The binder covers a surface made of an exposed β-strand and, beside it, a patch of loops and helix. This surface belongs to a CRISPR-associated protein from Clostridia, and the sequence shown may be just one of its domains.

Target: MRQAFLLFSHQLTKSQQDELENKFKVDKIIYLPSDLQSIWSNVPPELPSIKDYLEEIFCWLKEHSKPNDIVLVQGEFGAVFLTANFCIKEGLVPIYSTTRRDVAETILDDETIQTKRNFIHVRFREFEKWD

Starting minibinder, 94 residues: MVEYELRMKVEGYSVTAIIGPLPQNLVNYEFNIESKEGSRFVVFLLYTVDGELKKLLFYKVKEVKEVSKEEVIRIAEKAFARAVRHGLGPSYFR

Here is the predicted structure of the unmutated complex.
């Protein structure tokens, strides 16, 4: 049985779920509990270090995961780097979604500028080590 | 996946709202707020799609002239109300 943990700020689409099940042989998909979801999705930009900030997520992963489990790691650049390294050290398999971006901009009737960004999933890719 | 950005002025503050759905029927509202003097703040509002506020986070990014936390949150709430008026309230993301 292989699990996939989602450190991910979006709901999986059907095609993403199918890819995890068929390509990565995932049997169970696990979202973060809401408190941990908030931590992952709202990394404070003013912190000089985020290791302590993310510690509860790492503890939770360690408690619930098994070697060779998949972790989808998508989010703030520094958090992603640190978490991918944590996963590799723990024998977990960190992956990320590659996307294409569509952007549309509209000026609303009160001079508010609305930008709609649509991120279209292409594939999951494993984080790679240089060596 | 879809993310909305609103750039607006609220009582002289420049506000950039970044709005998007999260898993488990949640919606994240990130308000980046800048005063006329250049002080900068971030307020996160985490709502359920049914409109219940689950969490509020406040961060002071840069202080040029003192602005109370309460004032910044009030501005964020007005920006939220404006997002709702433009059809980007929590229920839009059901």
């Amino acid at each position: 049985m292989r699990q996939a943990f989602l450190l991910f700020s979006h709901q999986l689409t059907k095609s993403q779920q199918d890819e995890l099940e068929n390509k990565f042989k995932v049997d169970k998909i696990i979202y973060l509990p809401s408190d941990l979801q908030s931590i992952w999705s709202n990394v404070p930009p003013e912190l000089p270090s985020i290791k302590d900030y993310l510690e509860e997520i790492f503890c939770w992963l360690k408690e619930h995961s098994k070697p060779n489990d998949i972790v989808l790691v998508q989010g703030e650049f520094g958090a992603v780097f640190l978490t991918a390294n944590f996963c590799i050290k723990e024998g977990l398999v960190p992956i990320y979604s590659t996307t294409r971006r569509d952007v549309a901009e509209t000026i609303l009737d009160d001079e508010t500028i609305q930008t709609k960004r649509n991120f279209i999933h292409v594939r999951f890719r494993e984080f790679e080590k240089w060596d | 996946m879809v993310e909305y950005e609103l750039r607006m002025k609220v009582e002289g503050y420049s506000v950039t709202a970044i709005i998007g759905p999260l898993p488990q029927n949640l919606v994240n509202y990130e308000f980046n707020i800048e005063s006329k003097e250049g002080s900068r703040f971030v307020v996160f509002l985490l709502y359920t799609v049914d409109g219940e506020l689950k969490k509020l986070l406040f961060y002071k990014v840069k202080e040029v002239k003192e602005v109370s936390k309460e004032e910044v949150i009030r501005i964020a709430e007005k920006a939220f109300a404006r997002a709702v008026r433009h059809g980007l309230g929590p229920s839009y993301f059901r």

The binder's first strand pairs with the backbone of target I113, T115, R117 and F119. Its other strands cover the patch around target H10 and N42, while its helix reaches target D110.

All structures and binding outcomes here are computed, not measured. Each mutant is made from, and compared with, the best design so far, called the template.

## Mutant 1: R82H

Binder R82, on the helix, forms a salt bridge with target D110. If R82H were made, would predicted binding suffer?

Result: No, it would hold steady, and the template stays. Histidine hydrogen-bonds to target D110 and T112, which may make up for the lost charge pair.

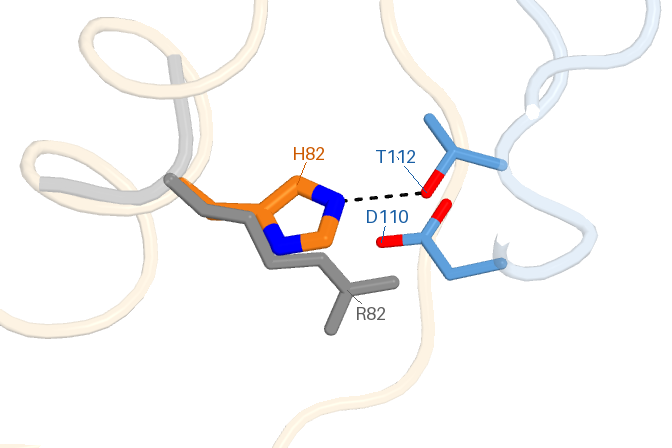
R82H beside target D110 and T112, with the old side chain gray, the new one orange and target residues blue. Here and below, any dashes link polar atoms that lie close in one sampled model; only those that persist from model to model count as bonds in the text.

## Mutant 2: N28R/F44Y/L57G

In the binder's sheet, N28 hydrogen-bonds to target N42, F44 rests against it, and L57 grazes it and target S38. Would N28R/F44Y/L57G help or hurt the modelled interaction?

Result: Neither, really, so none is kept. Arginine and tyrosine retain the old contacts, and arginine also bonds to the backbone of target S41. Glycine loses touch, so gains and losses may cancel.

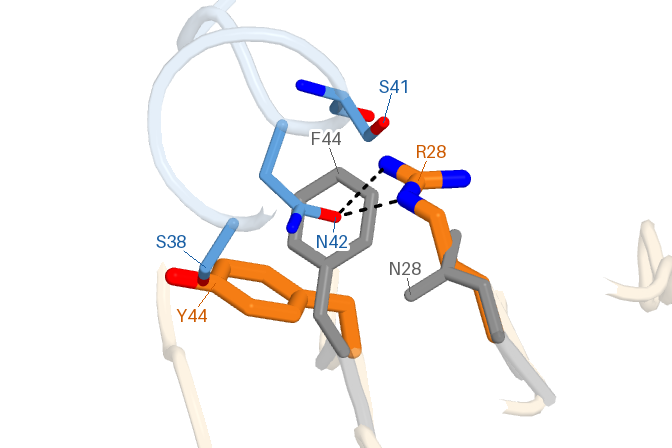
N28R and F44Y near target S38, S41 and N42.

## Mutant 3: R7K

Binder R7, on the first strand, lies against target I113 and forms a salt bridge with target E105. Is R7K predicted to be affinity-enhancing, affinity-reducing or affinity-neutral?

Result: Affinity-neutral in the model, and arginine stays. Lysine keeps only the backbone hydrogen bond to target I113, suggesting that strand pairing matters more here than the side chain.

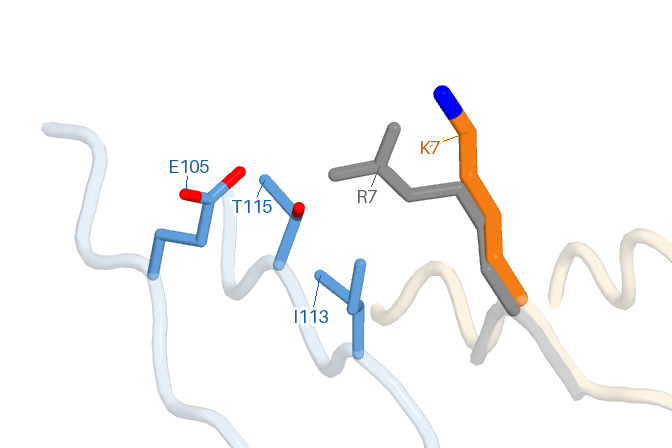
R7K with target E105, I113 and T115.

## Mutant 4: G20K/P21A

On the binder's second strand, G20 has no stable target contact and P21 only brushes target S9 and H10. If G20K/P21A were made, would predicted binding suffer?

Result: No, it would improve greatly, and this becomes the template. Both new residues touch the target only lightly, while binder E3 trades its salt bridge with target R117 for contact with target F119. These contacts hardly explain the gain. Glycine and proline both tend to disrupt strands, so replacing them may steady the sheet.

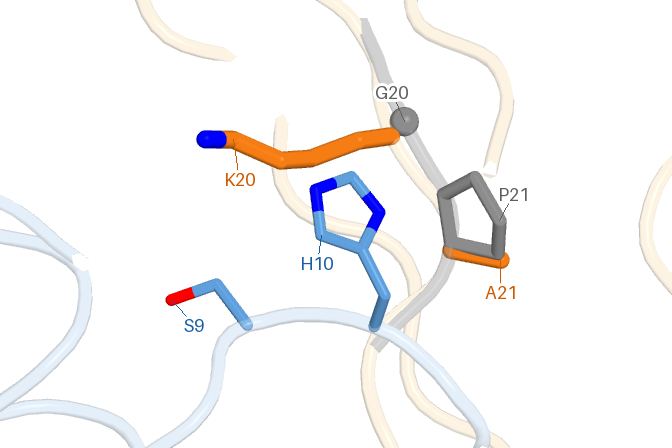
G20K and P21A beside target S9 and H10.

## Mutant 5: M1H

Binder M1 nestles among target F8, H10 and F119 at the start of the paired strand. Would M1H help or hurt the predicted interaction?

Result: Hurt, badly. Histidine keeps the backbone pairing and hydrogen-bonds to target H10, but loses target F8. A flexible, nonpolar side chain probably fits these rings better.

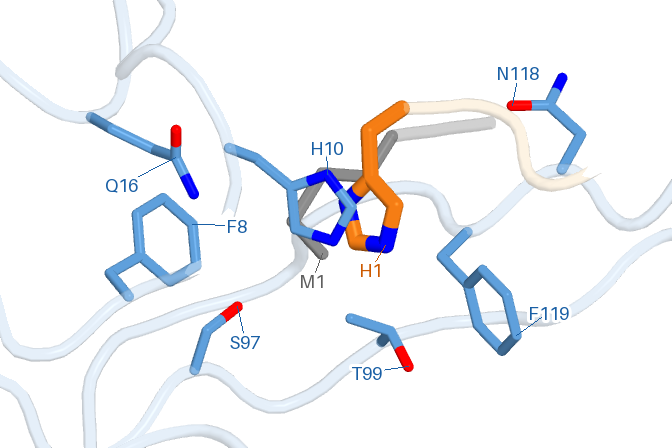
M1H among target F8, H10 and F119.

## Mutant 6: Y4F/A21P/L22F

Binder Y4 leans on target K116. On the binder's second strand, A21 skims target S9, H10 and Q11, and L22 meets target S9, Q37 and S41. Should Y4F/A21P/L22F be expected to enhance, reduce or preserve affinity?

Result: Predicted affinity drops sharply. Both phenylalanines keep the old partners, and the one at position 4 adds target Q114, but binder M1 loses its packing with target F8 and F119. Proline or the added bulk may shift the sheet, though no replacement is tested alone.

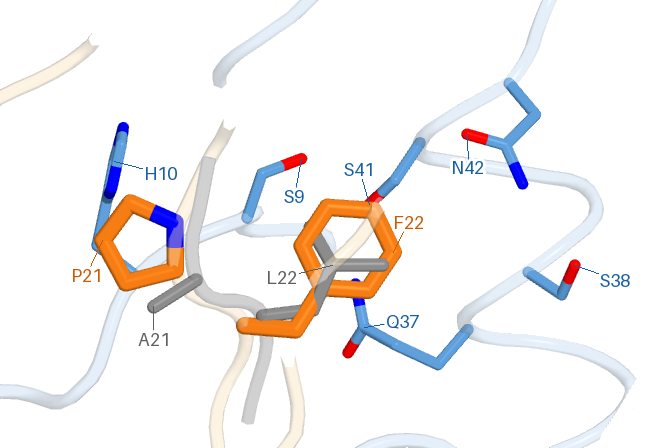
A21P and L22F near target S9, H10, Q37 and S41.

## Mutant 7: E3Y/K55Q

Binder E3 contacts target H10 and F119 and pairs with the backbone of target R117. Binder K55, on the fifth strand, touches target S38. If E3Y/K55Q were made, would modelled binding suffer?

Result: Yes, severely. Tyrosine lies against target R117 and F119 but leaves H10, while glutamine hydrogen-bonds to target S38. The lost histidine contact is one plausible cause.

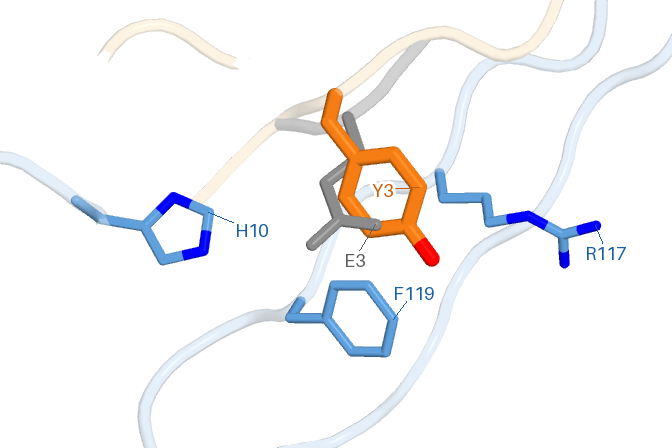
E3Y with target H10, R117 and F119.

## Mutant 8: N25D/K55E/H86N

Binder N25, in a loop, has no lasting target contact, and binder K55 touches target S38. On the binder's helix, H86 meets target L108 and hydrogen-bonds to target D110. Would N25D/K55E/H86N help or hurt?

Result: Help, by prediction, and all three enter the template. Glutamate hydrogen-bonds to target S38, asparagine preserves histidine's contacts, and aspartate remains unengaged. Binder Q24 also gains contact with target Y31, and binder R82 bonds to the backbone of target D110. No single replacement can be given the credit.

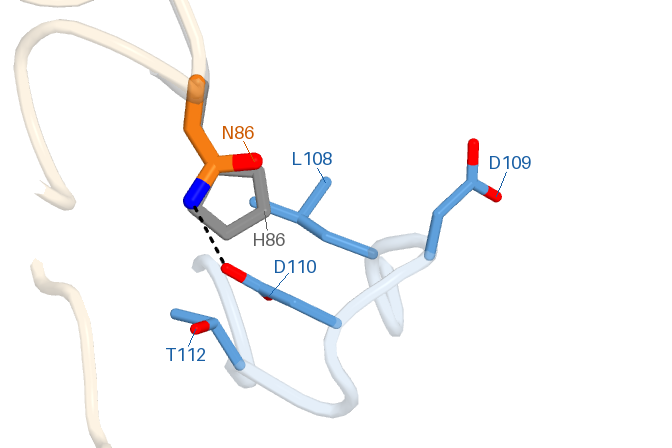
H86N near target L108, D110 and T112.

## Mutant 9: P23S/F44T

Binder P23 ends the second strand against target H10, Y31 and Q37, and binder F44 covers target N42. How would you categorise P23S/F44T: affinity-enhancing, affinity-reducing or affinity-neutral?

Result: Strongly affinity-reducing, as computed. Serine gains a backbone hydrogen bond to target Q11 but gives up target H10 and Q37, and binder Q24 loses its bond to target L32. Threonine still meets target N42. Proline's ring may hold this corner in shape, although threonine could share the blame.

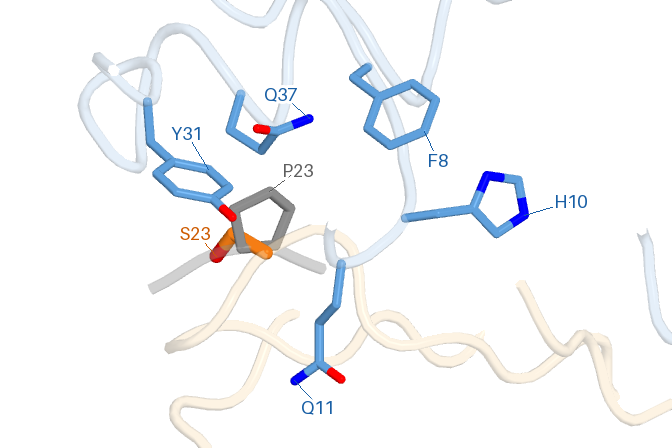
P23S with target H10, Q11, Y31 and Q37.

## Mutant 10: E3L/A21I

In this template, binder E3 hydrogen-bonds to target H10 and touches target F119, while binder A21 sits against target Q11. If E3L/A21I were made, would predicted binding suffer?

Result: Yes, by a wide margin. Isoleucine keeps alanine's partner, but leucine settles on target R117 and abandons H10 and F119. Its nonpolar side chain cannot supply glutamate's hydrogen bond, which may contribute.

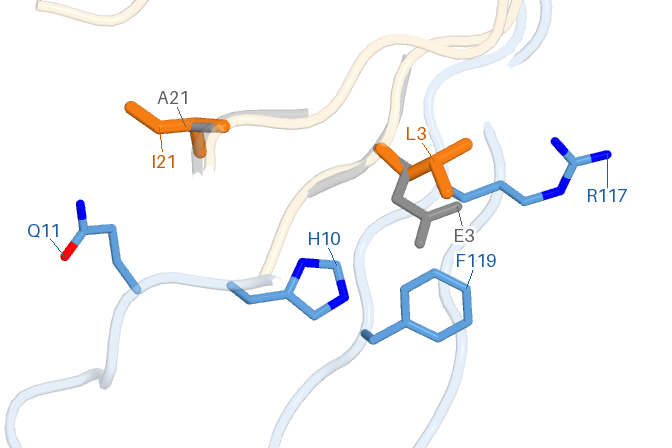
E3L and A21I near target H10, Q11, R117 and F119.

## Mutant 11: L6N/E55K

Binder L6 lies across target T112 and Q114, and binder E55 hydrogen-bonds to target S38. Would L6N/E55K help or hurt the computed interaction?

Result: Neither, really, and the template stands. Asparagine keeps target T112 and hydrogen-bonds to target Q114, while lysine touches target S38 without the bond. Either both positions are tolerant or the effects offset each other.

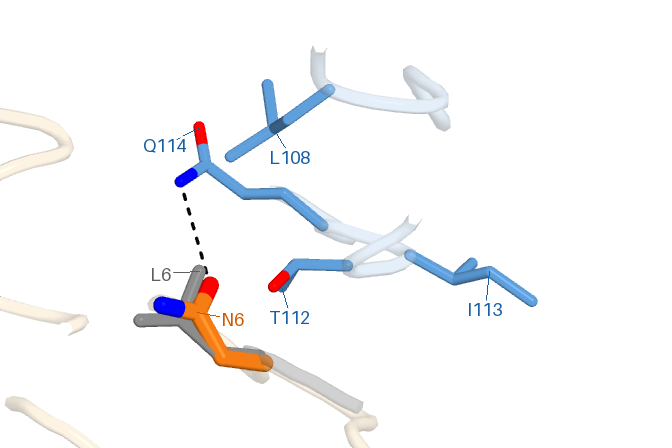
L6N beside target T112 and Q114.

## Mutant 12: A21S/Y59E

Binder A21 touches target Q11, and binder Y59, on the fifth strand, rests on target P44 and E46. Is A21S/Y59E affinity-enhancing, affinity-reducing or affinity-neutral?

Result: The model finds it heavily affinity-reducing. Serine only grazes target S9 and H10. Glutamate keeps tyrosine's partners but brings a negative charge close to target E46, so repulsion is a likely contributor.

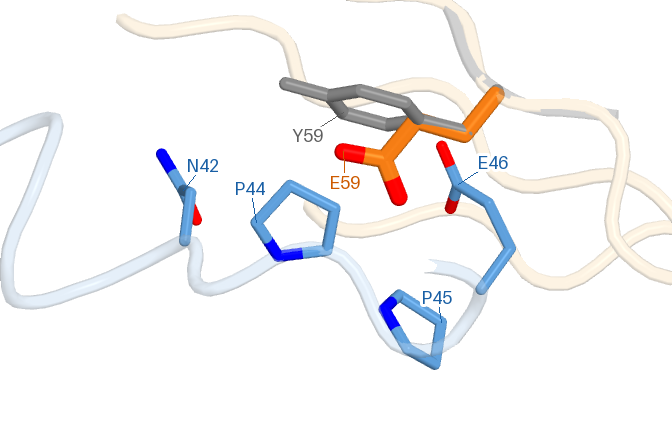
Y59E facing target P44 and E46.

## Mutant 13: Y92F

Binder Y92 sits in a loop with no persistent target contact. If Y92F were made, would predicted binding suffer?

Result: No, it would stay about level, and tyrosine is retained. Phenylalanine also stays clear of the target, so the hydroxyl seems unimportant to the interface.

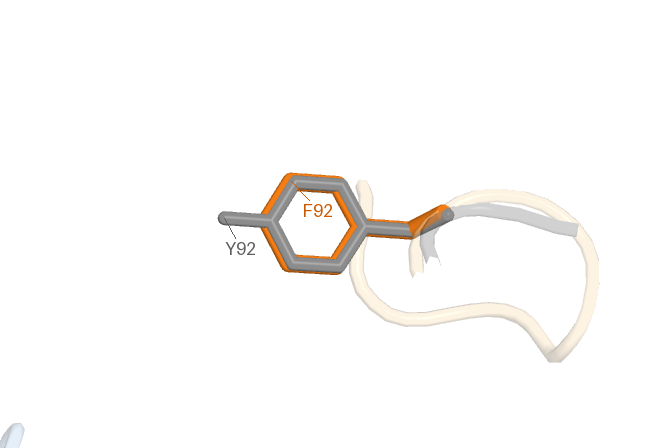
Y92F, with no target residue near enough to draw.

## Mutant 14: Q24E/V42L

Binder Q24, in a loop, touches target Y31 and hydrogen-bonds to the backbone of target L32. Binder V42, on the fourth strand, just reaches target P45. Would Q24E/V42L help or hurt the modelled interaction?

Result: Hurt. Leucine meets target P45 more fully and glutamate keeps target Y31, but the backbone bond disappears. Glutamine can donate a hydrogen bond to a carbonyl and charged glutamate cannot, which may account for the loss.

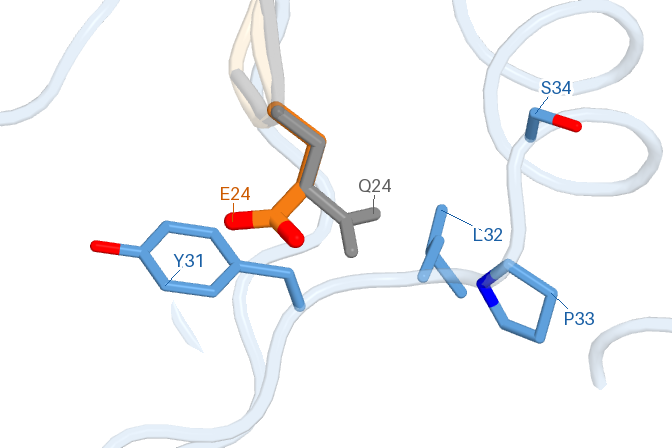
Q24E beside target Y31 and L32.

## Mutant 15: F44V

Binder F44 presents its ring to target N42 from the fourth strand. Would you class F44V as enhancing, reducing or preserving affinity?

Result: It enhances predicted affinity and joins the template. Valine still meets target N42, binder L57 now settles against that residue too, and binder P23 reaches target S9. A smaller, nonpolar side chain may let the sheet sit closer. Threonine is similar in size, but it is polar and is tried only alongside P23S.

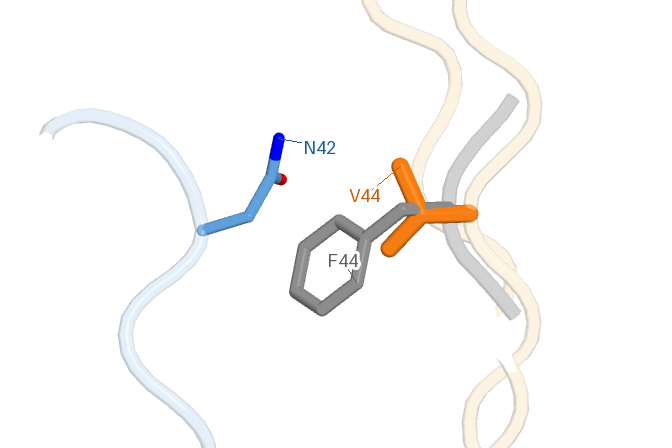
F44V against target N42.

## Mutant 16: L57V

Binder L57 now reaches target N42 from the fifth strand. If L57V were made, would computed binding suffer?

Result: Yes, it would. Valine appears too short to hold the contact. Glycine is tolerated here in mutant 2, but there leucine has little contact to lose and two other replacements may compensate.

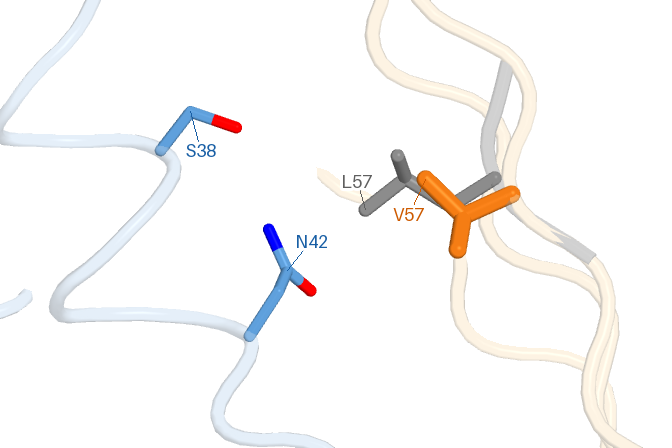
L57V near target S38 and N42.

## Mutant 17: M1K

Binder M1 still lies among the rings of target F8, H10 and F119. Would M1K help or hurt the predicted interaction?

Result: Hurt, a great deal. Lysine keeps target F8, H10 and the backbone pairing, but its side chain leaves target F119, and binder L57 slips off target N42. A charged tip probably suits this aromatic site poorly.

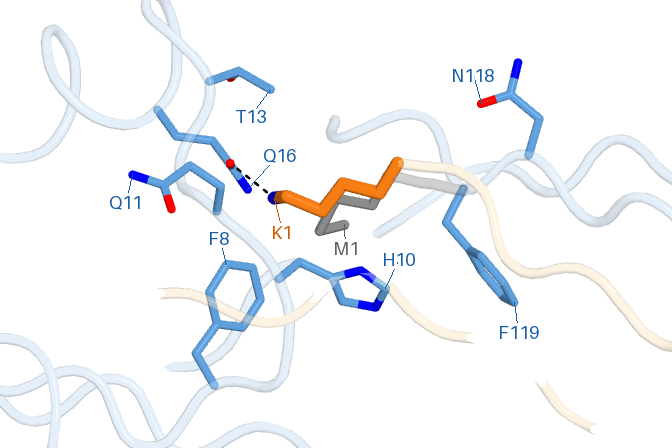
M1K among target F8, H10 and F119.

## Mutant 18: V2R/E5D

Binder V2 touches target K116 and N118. Binder E5 pairs with the backbone of target T115 and forms a salt bridge with target R117. Is V2R/E5D affinity-enhancing, affinity-reducing or affinity-neutral?

Result: Steeply affinity-reducing in the prediction. Both new residues keep those contacts, but arginine puts a positive charge next to target K116. Repulsion is a reasonable guess, though aspartate's shorter reach may also matter.

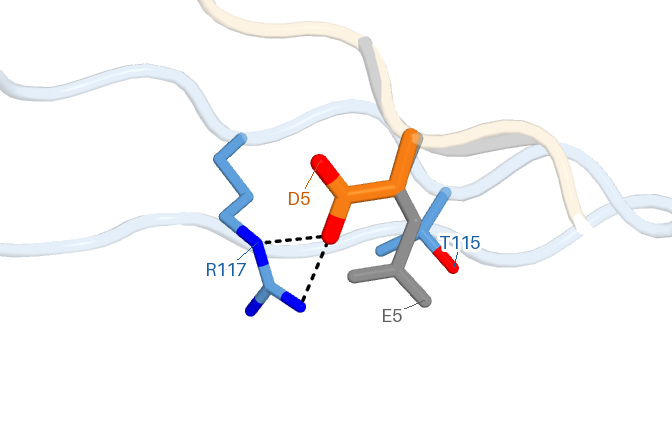
E5D with target T115 and R117.

## Mutant 19: M1F/V2S/E3K

Binder M1 meets target F8, H10 and F119, binder V2 meets target K116 and N118, and binder E3 meets target H10 and F119. If M1F/V2S/E3K were made, would predicted binding suffer?

Result: Yes, greatly. Phenylalanine keeps methionine's partners and serine hydrogen-bonds to target N118, but lysine retains only the backbone bond to target R117. Binder L57 also loses target N42. The charge reversal at position 3 is a suspect, though its effect cannot be separated from the others.

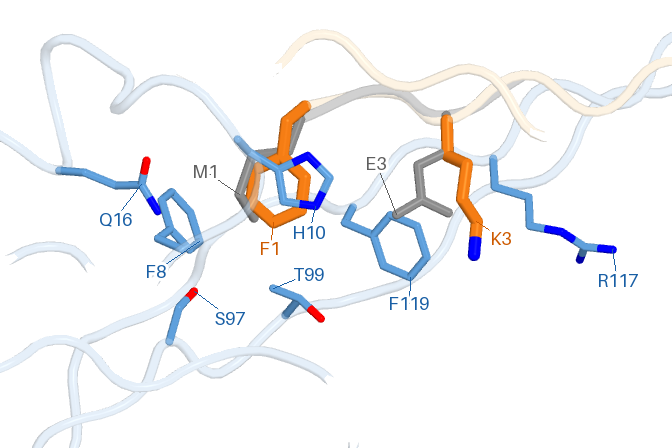
M1F and E3K near target F8, H10, R117 and F119.

## What the target wants

The best design is mutant 15, which carries G20K/P21A/N25D/F44V/K55E/H86N. It is predicted to bind far better than the starting design, and its interface is modelled with confidence.

Final sequence: MVEYELRMKVEGYSVTAIIKALPQDLVNYEFNIESKEGSRFVVVLLYTVDGELKELLFYKVKEVKEVSKEEVIRIAEKAFARAVRNGLGPSYFR

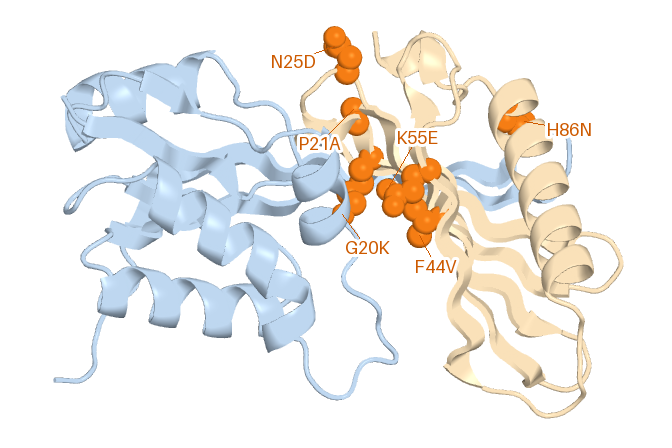
The final complex, with the target pale blue, the binder pale orange and side chains that differ from the start as orange spheres.

The predictions favor a first strand paired along target I113 to F119, with the strictest preferences at its start. Binder position 1 does best with methionine among the target's aromatic rings, and poorly with histidine or lysine. Glutamate appears best at position 3, since every alternative tried loses target H10 and fares much worse, although always alongside other replacements.

Over the neighbouring patch, the predictions favor binder K20 and A21 together in place of glycine and proline, followed by L22, P23 and a hydrogen-bond donor at position 24. Target N42 is best covered by a compact valine at binder position 44 and the longer leucine at 57. Binder positions 7, 82 and 92 tolerate the replacements tried, and 6, 55 and 86 may also be flexible.

The models suggest avoiding like charges across the interface, particularly an acid at binder position 59 near target E46 or a base at binder position 2 near target K116. They also caution against trading a snug fit for an extra hydrogen bond, since several mutants gain one and still lose predicted affinity.